The target is YigI, a medium/long-chain acyl-CoA thioesterase from Flavobacteriia. The site is a stretch of β-sheet and an adjoining loop, where hydrophobic side chains lie among threonines and charged residues.

Target sequence: MTPEKKELIVASFNRSETLKFYNASLVECKTDFISIKIPKQQMMTRKHGMFNGAMIASLVDVSSGYAAVSHYDDDCYVVTVELKVNYLRPALGDYLLSKAYVIKGGKKISTIRTEIFTVDEKTSKETHVATSLVTMMRIK

The binder is a 71-residue miniprotein that faces this site with four strands, a loop and a helix.

Starting sequence: SKIKTYIPKLGDLTYIVSIEADKKTKTLTLVLVILDKNGKEIDKEVQQVDLKKAPFMTDDDIDGQLEAYMN

Backbone model:
């Protein structure tokens, strides 16, 4: 990834009011790989302190979008065509961590696999709480 | 065996994405067709995605992903 492309992604990430509201952090930003962290907040949880599935799906969508953007060297804009999330385990850790991988990037369409973990801050243990397959499309 | 998505978006263009699974080869075939306001095809992209070469996928994960597109 060129420094110029990374700067475009970081600037876009920092301008997002939604990501600011989530207190999200861009943990890793490489060509074809994006990792984002979201710390637990009360509005994101169920009675037992689990991250709700809507929050997990939101992180899948955002992470997959930036992964798709990372595939191209220029300034681009992508939209989500579809996503499928399989929820694997209760999301009980202290923060969500996404790992979004471009499986195949094309002229306009890309297939992204995004894995979601919860992380226990004391032990750094990652629990795999969701897996997904996402289709993104470049429109600009 | 396919999911068709219609994304009416910026301007008058119509985007049609279809995704089809092949259980024997463990692949997805993605087809994007772009139509103008009159329904004329102005662009097309075809891609194949080999799920066996994707990171972190077990055979069970691959089968599960393929099943999503078989119904």
């Amino acid at each position: 990834m060129t420094p110029e492309k990374k700067e475009l992604i970081v600037a876009s990430f920092n301008r997002s009011e939604t990501l600011k509201f989530y207190n999200a952090s861009l943990v890793e930003c490489k060509t074809d790989f994006i990792s984002i962290k979201i710390p637990k907040q009360q509005m994101m949880t169920r009675k037992h302190g689990m991250f709700n599935g809507a929050m997990i799906a939101s992180l899948v969508d955002v992470s997959s979008g930036y992964a798709a953007v990372s595939h191209y060297d220029d300034d681009c804009y992508v939209v989500t065509v579809e996503l499928k999330v399989n929820y694997l385990r209760p999301a009980l850790g202290d923060y969500l961590l996404s790992k979004a991988y471009v499986i195949k990037g094309g002229k306009k369409i890309s297939t992204i696999r995004t894995e979601i973990f919860t992380v226990d801050e004391k032990t750094s243990k990652e629990t795999h709480v969701a897996t997904s397959l996402v289709t993104m499309m470049r429109i600009k | 065996s396919k999911i068709k998505t219609y994304i009416p978006k910026l301007g008058d263009l119509t985007y049609i994405v279809s995704i089809e699974a092949d259980k024997k080869t463990k692949t997805l075939t993605l087809v994007l067709v772009i139509l103008d306001k009159n329904g004329k095809e102005i662009d097309k992209e075809v891609q194949q995605v080999d799920l066996k070469k994707a990171p972190f996928m077990t055979d069970d994960d691959i089968d599960g992903q393929l099943e999503a597109y078989m119904n």

All structures and binding outcomes here are computed predictions rather than experimental measurements.

In the starting computational model, binder strands 1 to 3 cover the target's Val81, Ile109, Met137 and Ile139. Strand 4 runs beside the target loop of Gly106, Lys107 and Lys108, while the binder's loop and helix reach target Ile103, Arg113, Leu133, Lys84 and Glu82. All replacements are in the binder, and every residue numbered above 71 belongs to the target. Each trial starts from the best design so far and is judged against it.

Trial 1 combines Leu10Val, Leu30Glu and Glu45His, and the calculation disfavors the set. In the starting design, Leu10 on strand 1 rests on target Ile139, Leu30 on strand 3 rests on Ile109, and Glu45 on strand 4 hydrogen-bonds to the target backbone at Lys107, Lys108 and Ile109. The variant has no reliable placement, so its contacts cannot be read. A charge beside Ile109 and the loss of the loop-binding carboxylate are both plausible costs.

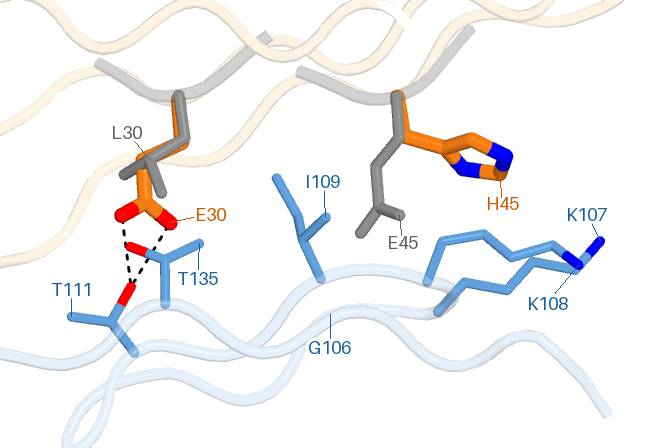
Glu45His and Leu30Glu near target Lys107, Lys108, Ile109 and Thr111, with old side chains in gray, new ones in orange and target residues in blue. Only one of the repeated predictions is pictured each time, with dashes for its possible hydrogen bonds; only those that persist from model to model count as bonds in the text.

Trial 2, Pro8Ile, is predicted to improve binding greatly. Pro8 on strand 1 has no lasting contact with the target, whereas isoleucine lies against target Val81 and Met137. Binder Tyr6 also gains contact with Val81 and Glu82, including a hydrogen bond to the latter. A β-branched hydrophobic residue probably suits both this nonpolar patch and the strand, whose regular geometry proline tends to interrupt. Ile8 is carried forward.

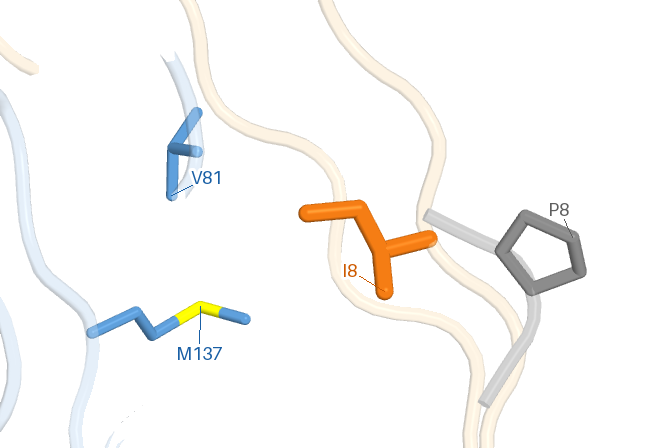
Pro8Ile beside target Val81 and Met137.

Trial 3 makes Tyr6Asn, Glu45Met and Gln47Ser, giving a much poorer predicted binder. The replacements remove the ring that covers target Val81 and Glu82, the carboxylate that holds the target loop, and the strand 4 amide that bonds to the Ile109 backbone. The model cannot settle on a bound arrangement, and the blame cannot be divided among them.

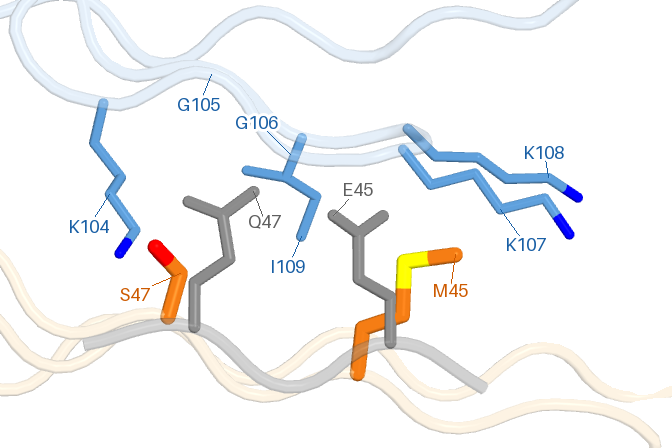
Glu45Met and Gln47Ser along the target segment from Lys104 to Ile109.

In trial 4, Gly64Ala leaves predicted binding about the same. This helix position hydrogen-bonds to target Lys84 through its backbone, which alanine does as readily as glycine. The added methyl group finds no contact of its own, and Gly64 stays.

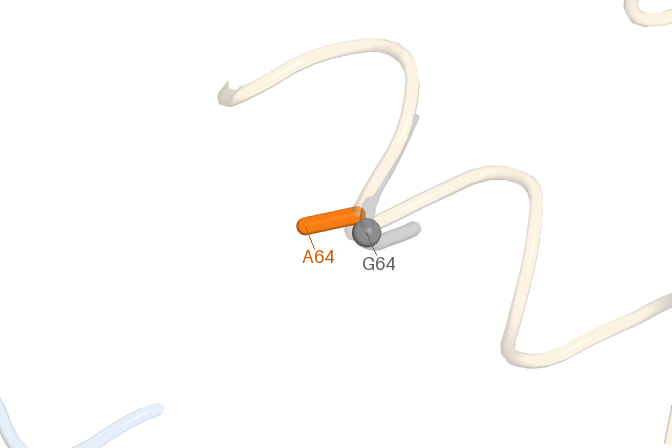
Gly64Ala, with no target residue near enough to be drawn.

Trial 5 brings together Val17Gly, Glu45Leu and Tyr69Phe, which are expected to reduce affinity sharply. Val17 on strand 2 normally sits against target Val81 and Ile109, and Tyr69 in the helix hydrogen-bonds to Glu82. Glycine has no side chain to pack, phenylalanine lacks the hydroxyl, and leucine cannot reproduce the hydrogen bonds of Glu45. Any of these could contribute, as no dependable complex emerges to inspect.

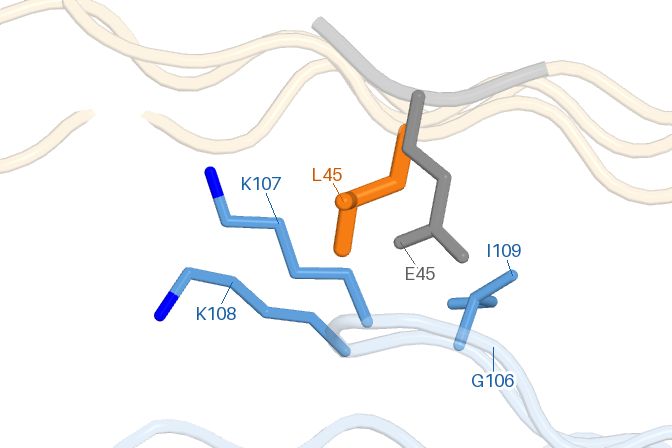
Glu45Leu, laid onto the earlier design's pose, near target Gly106 to Ile109.

Trial 6 introduces Leu30Lys, Ala54Val and Asp61Gln, and the calculation favors them. Leu30 only grazes target Ile109, Thr111 and Thr135, while lysine lies along Ile109 and hydrogen-bonds to both threonines. A long aliphatic chain with a polar tip seems well matched to this mixed surface. In the binder loop, Val54 keeps alanine's contact with target Ile103, and in the helix Gln61 gives up the aspartate's salt bridge to Arg113.

Elsewhere, binder Gln47 gains hydrogen bonds to target Thr111 and the Lys104 backbone, and the Gln48 backbone bonds to Lys104. Some contacts lapse, including the hydrogen bond from Tyr6 to Glu82. Since none of the replacements is tested alone, the credit goes to the set, and all three are carried forward.

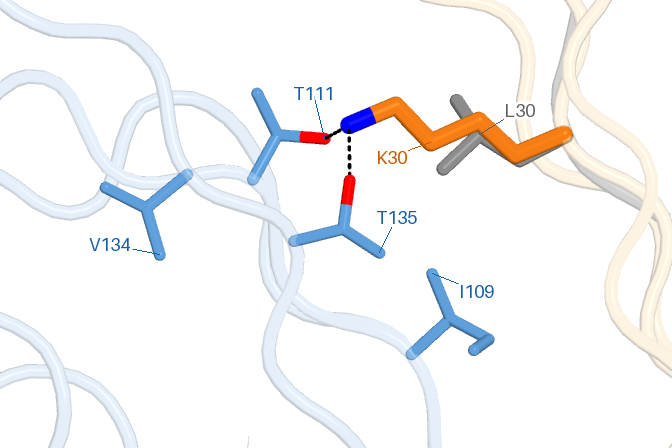
Leu30Lys among target Ile109, Thr111, Val134 and Thr135.

Trial 7, with Ile34Asn, Glu45Met and Val49Trp, is predicted to impair binding severely. Beforehand, Ile34 on strand 3 leans on target Lys108, Glu45 holds the loop backbone, and Val49 on strand 4 fits against Lys104 and Thr111. The variant cannot be placed with any certainty. Lost loop contacts or crowding by tryptophan could account for this.

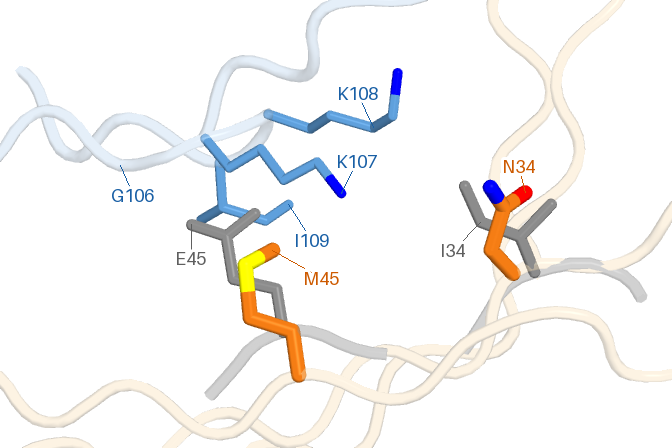
Glu45Met and Ile34Asn, superimposed on the earlier design's pose, beside target Gly106 to Ile109.

Trial 8 tests Ile19Tyr, which is strongly disfavored by the calculation. Isoleucine on strand 2 touches target Glu82 and Thr135. Tyrosine keeps Thr135 and adds a hydrogen bond to it, but loses Glu82. Binder Lys30 also comes off Ile109, Ala68 comes off Lys84, and the Phe56 backbone loses its bond to Arg113. The larger ring probably shifts the surrounding interface, at a cost the new hydrogen bond does not repay.

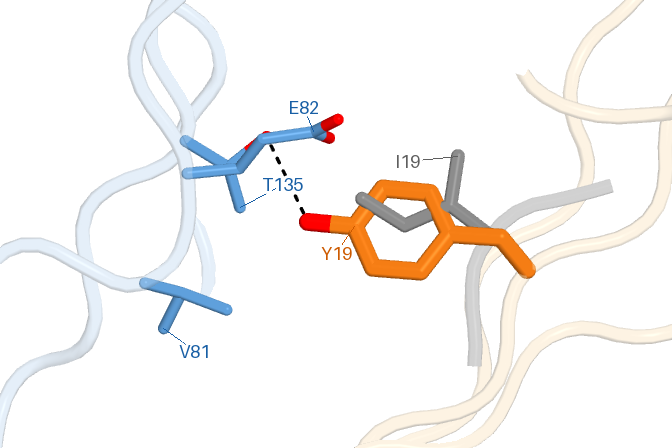
Ile19Tyr with target Val81, Glu82 and Thr135.

Trial 9 applies Gly64Ala to the updated design, and expected affinity is essentially unchanged. This time the backbone hydrogen bond to target Lys84 disappears, and alanine only brushes Asn86. That bond appears to matter little, and glycine is retained.

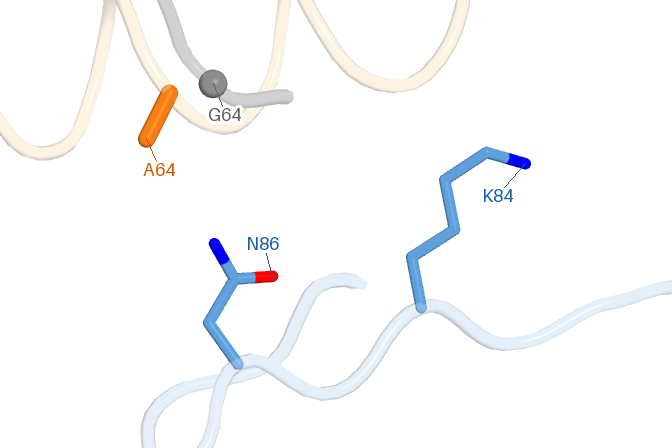
Gly64Ala near target Lys84 and Asn86.

In trial 10, Glu45Phe yields a poorer predicted binder. The ring still lies against target Lys107 and Lys108, but the hydrogen bonds to the backbone from Lys107 to Ile109 are gone. Binder Ile34 also loses Lys108, Asp43 loses its salt bridge to Lys107, and Gln48 loses its backbone bond to Lys104. With position 45 isolated, the inference is that this loop offers backbone NH groups to a carboxylate, and nonpolar bulk is no substitute. That fits the earlier combinations that replace Glu45.

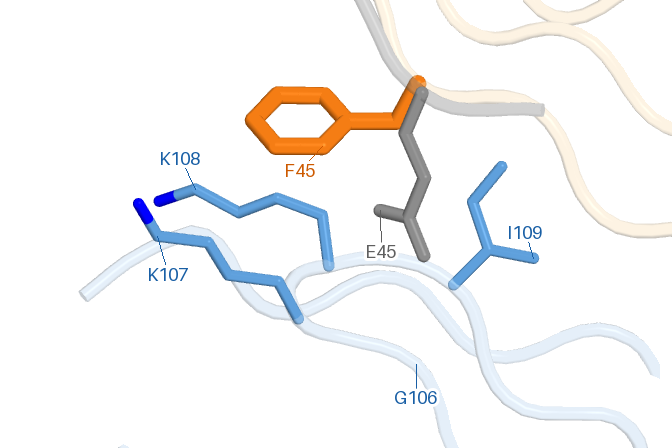
Glu45Phe at target Gly106, Lys107, Lys108 and Ile109.

Trial 11 is Asp43Met, and it is expected to reduce affinity by a large margin. Asp43 on strand 4 forms a salt bridge with target Lys107, which neutral methionine cannot do. This replacement alone leaves the model without a trustworthy binding mode, suggesting that negative charge helps position the binder on the lysine-bearing loop.

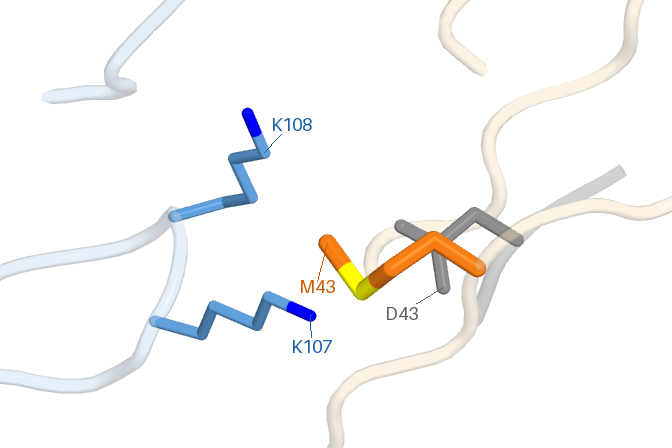
Asp43Met next to target Lys107 and Lys108.

Trial 12, Phe56Gly, gives a better predicted binder. In the best design so far, this loop residue engages target Arg113 only through a backbone hydrogen bond, and glycine preserves it. The gains lie elsewhere: binder Leu51 meets Leu133, and Gln65 settles against Lys84 and Ser132. Removing the ring or freeing the backbone may let the loop and helix sit closer, though the local contact does not explain the result. Gly56 is carried forward.

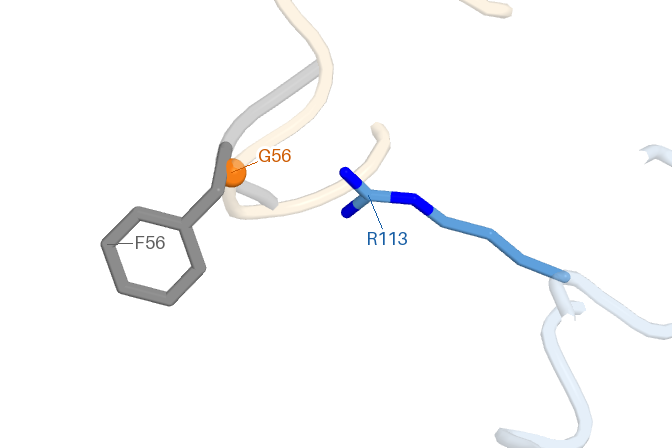
Phe56Gly beside target Arg113.

Trial 13 makes Gln65Met, to which the calculation is largely indifferent. Glutamine in the helix hydrogen-bonds to target Asn86 and the Lys84 backbone. Methionine gives up those bonds, keeps contact with Ser132 and Leu133, and packs against Asn86 and Thr131. Binder Gly64 gains a backbone bond to Asn86, while Lys4 comes near the like-charged Lys84. The changes seem to cancel, and Gln65 stays.

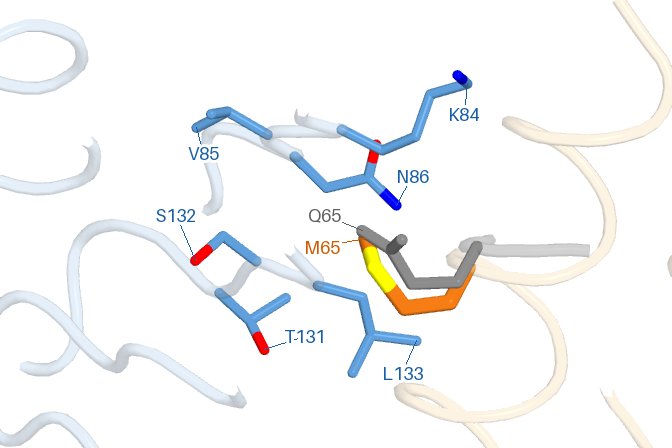
Gln65Met among target Lys84, Asn86, Thr131, Ser132 and Leu133.

In trial 14, Gln47Asn is predicted to impair binding. From strand 4, glutamine hydrogen-bonds to target Thr111 and to the backbone of Lys104 and Ile109. Asparagine still touches Lys104 and Ile109, but of those bonds it keeps only the one to Ile109. Binder Gln65 also loses its bond to Asn86. The amide is the same and the chain is a methylene shorter, so insufficient reach is the likely cause.

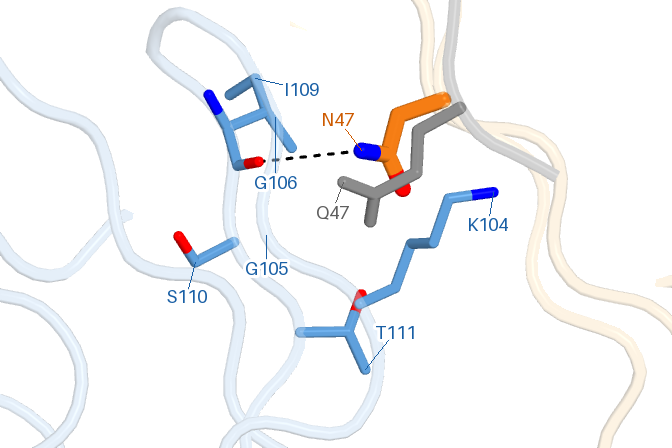
Gln47Asn with target Lys104, Ile109, Ser110 and Thr111.

Trial 15 combines Ile34Met, Glu45Gly and Met57Arg, and the calculation heavily disfavors the result. The original residues contact target Lys108, the loop backbone, and Arg113 with Leu133, respectively. No convincing bound structure is found for the variant. Losing Glu45 is a likely contributor given trial 10, and an arginine in the binder loop could also be repelled by Arg113.

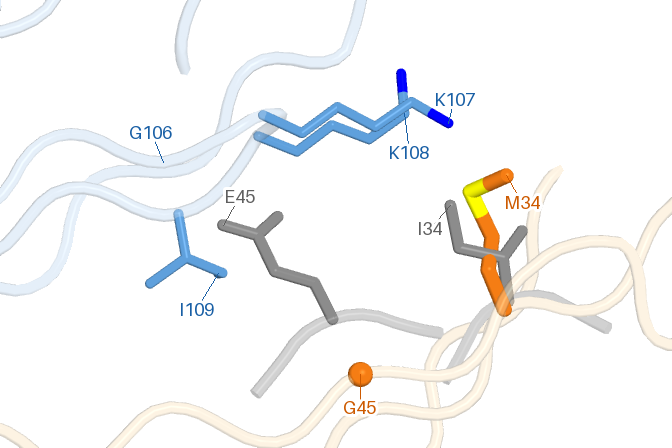
Glu45Gly and Ile34Met, overlaid on the earlier design's pose, near target Gly106 to Ile109.

Trial 16 introduces Lys44Ser, Pro55Glu and Gln61His, with no appreciable change in predicted binding. Position 44 on strand 4 makes no persistent target contact either way, and loop position 55 keeps its backbone bond to target Arg113. His61 stays on Thr131 and reaches Leu88 but lacks glutamine's hydrogen bond to Arg113, and the Gly56 backbone loses its bond there too. The set seems tolerated but is not adopted.

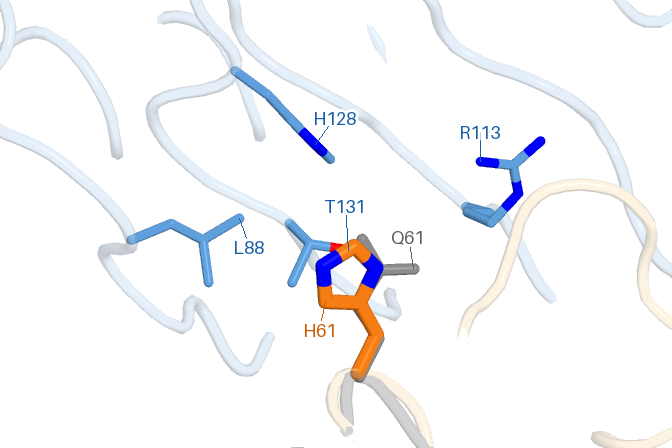
Gln61His among target Leu88, Arg113, His128 and Thr131.

Trial 17, comprising Gln47Tyr, Met57Gln and Gln61Trp, is expected to reduce affinity. Tyr47 hydrogen-bonds along target Ile109, Ser110 and Thr111 but loses the bond to the Lys104 backbone, and Trp61 spreads over Arg113, Thr131 and Leu133. Gln57 merely skims Arg113, where methionine packs against both it and Leu133. Binder Leu51 also leaves Leu133, and Gln48 loses its bond to Lys104. The new aromatic contacts apparently fail to offset such losses, although no one replacement can be held responsible.

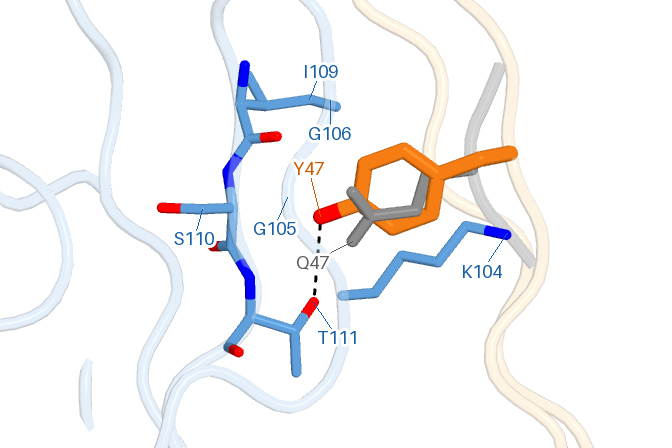
Gln47Tyr beside target Lys104, Gly106, Ile109, Ser110 and Thr111.

In trial 18, Gln48Glu comes out about level in the calculation. This strand 4 residue bonds to target Lys104 through its backbone both before and after. The added charge forms no salt bridge, which may be why it brings no benefit, and Gln48 is kept.

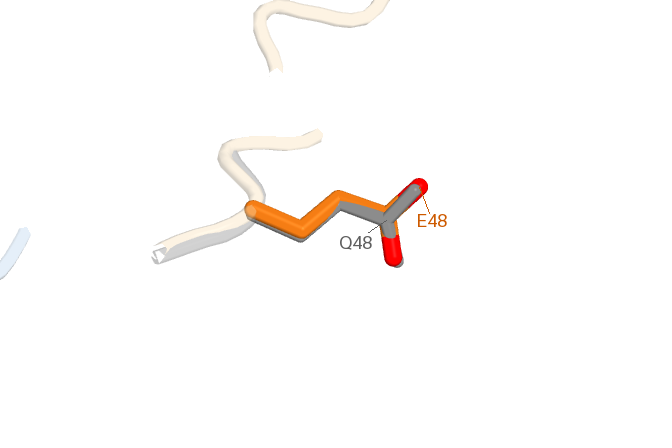
Gln48Glu, with no target residue close enough to appear.

Trial 19 tests Ala68Gln, a comparable predicted binder. Alanine in the helix sits against target Lys84, whereas glutamine makes only glancing contact with Glu82 and Lys84. The binder's Gly64 gains a backbone bond to Lys84, while Leu51 and Met57 leave Leu133 and Gln65 leaves Ser132. These contacts do not clearly explain the even result. Ala68 stays.

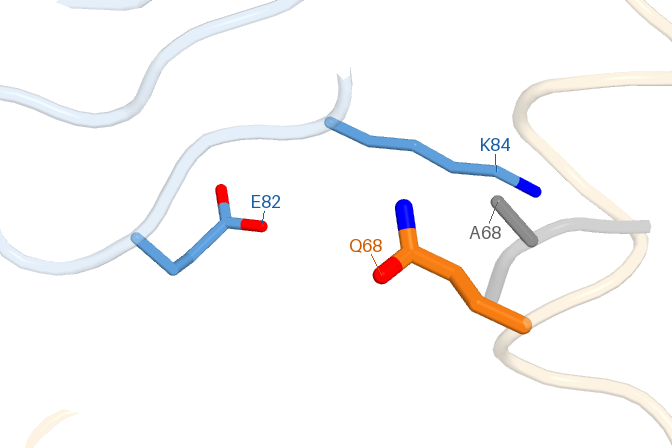
Ala68Gln near target Glu82 and Lys84.

The best design overall is the one from trial 12. It carries Pro8Ile, Leu30Lys, Ala54Val, Phe56Gly and Asp61Gln, and is a far better predicted binder than the start.

Final sequence: SKIKTYIIKLGDLTYIVSIEADKKTKTLTKVLVILDKNGKEIDKEVQQVDLKKVPGMTDDQIDGQLEAYMN

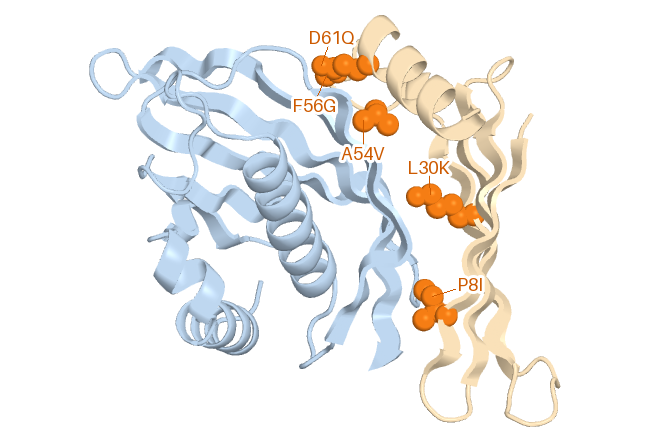
The whole final complex, with the target in pale blue, the binder in pale orange and the side chains that differ from the start as orange spheres.

Against this target, the predictions favor a polar strand 4 matched to the target's lysine-bearing loop. Binder Asp43 supplies a negative charge for Lys107, Glu45 a carboxylate for the backbone from Lys107 to Ile109, and Gln47 an amide long enough to bridge Lys104, Ile109 and Thr111. Replacing any of them alone lowers predicted affinity.

Across the sheet, the predictions favor branched hydrophobic side chains: Ile8 against target Val81, and Ile19 against Glu82 and Thr135. Binder Tyr6, Leu10, Tyr15, Val17, Leu32 and Ile34 complete the modelled packing, though none is tested alone. Lys30 fits the surface of target Ile109, Thr111 and Thr135, but is supported only in combination with Val54 and Gln61. Near target Arg113, glycine is preferred to phenylalanine at position 56, while binder positions 48, 64, 65 and 68 tolerate the replacements tried. The changes to avoid, by these predictions, are proline at position 8, a bulky ring at 19, a shorter side chain at 47, and nonpolar residues in place of the acids at 43 and 45.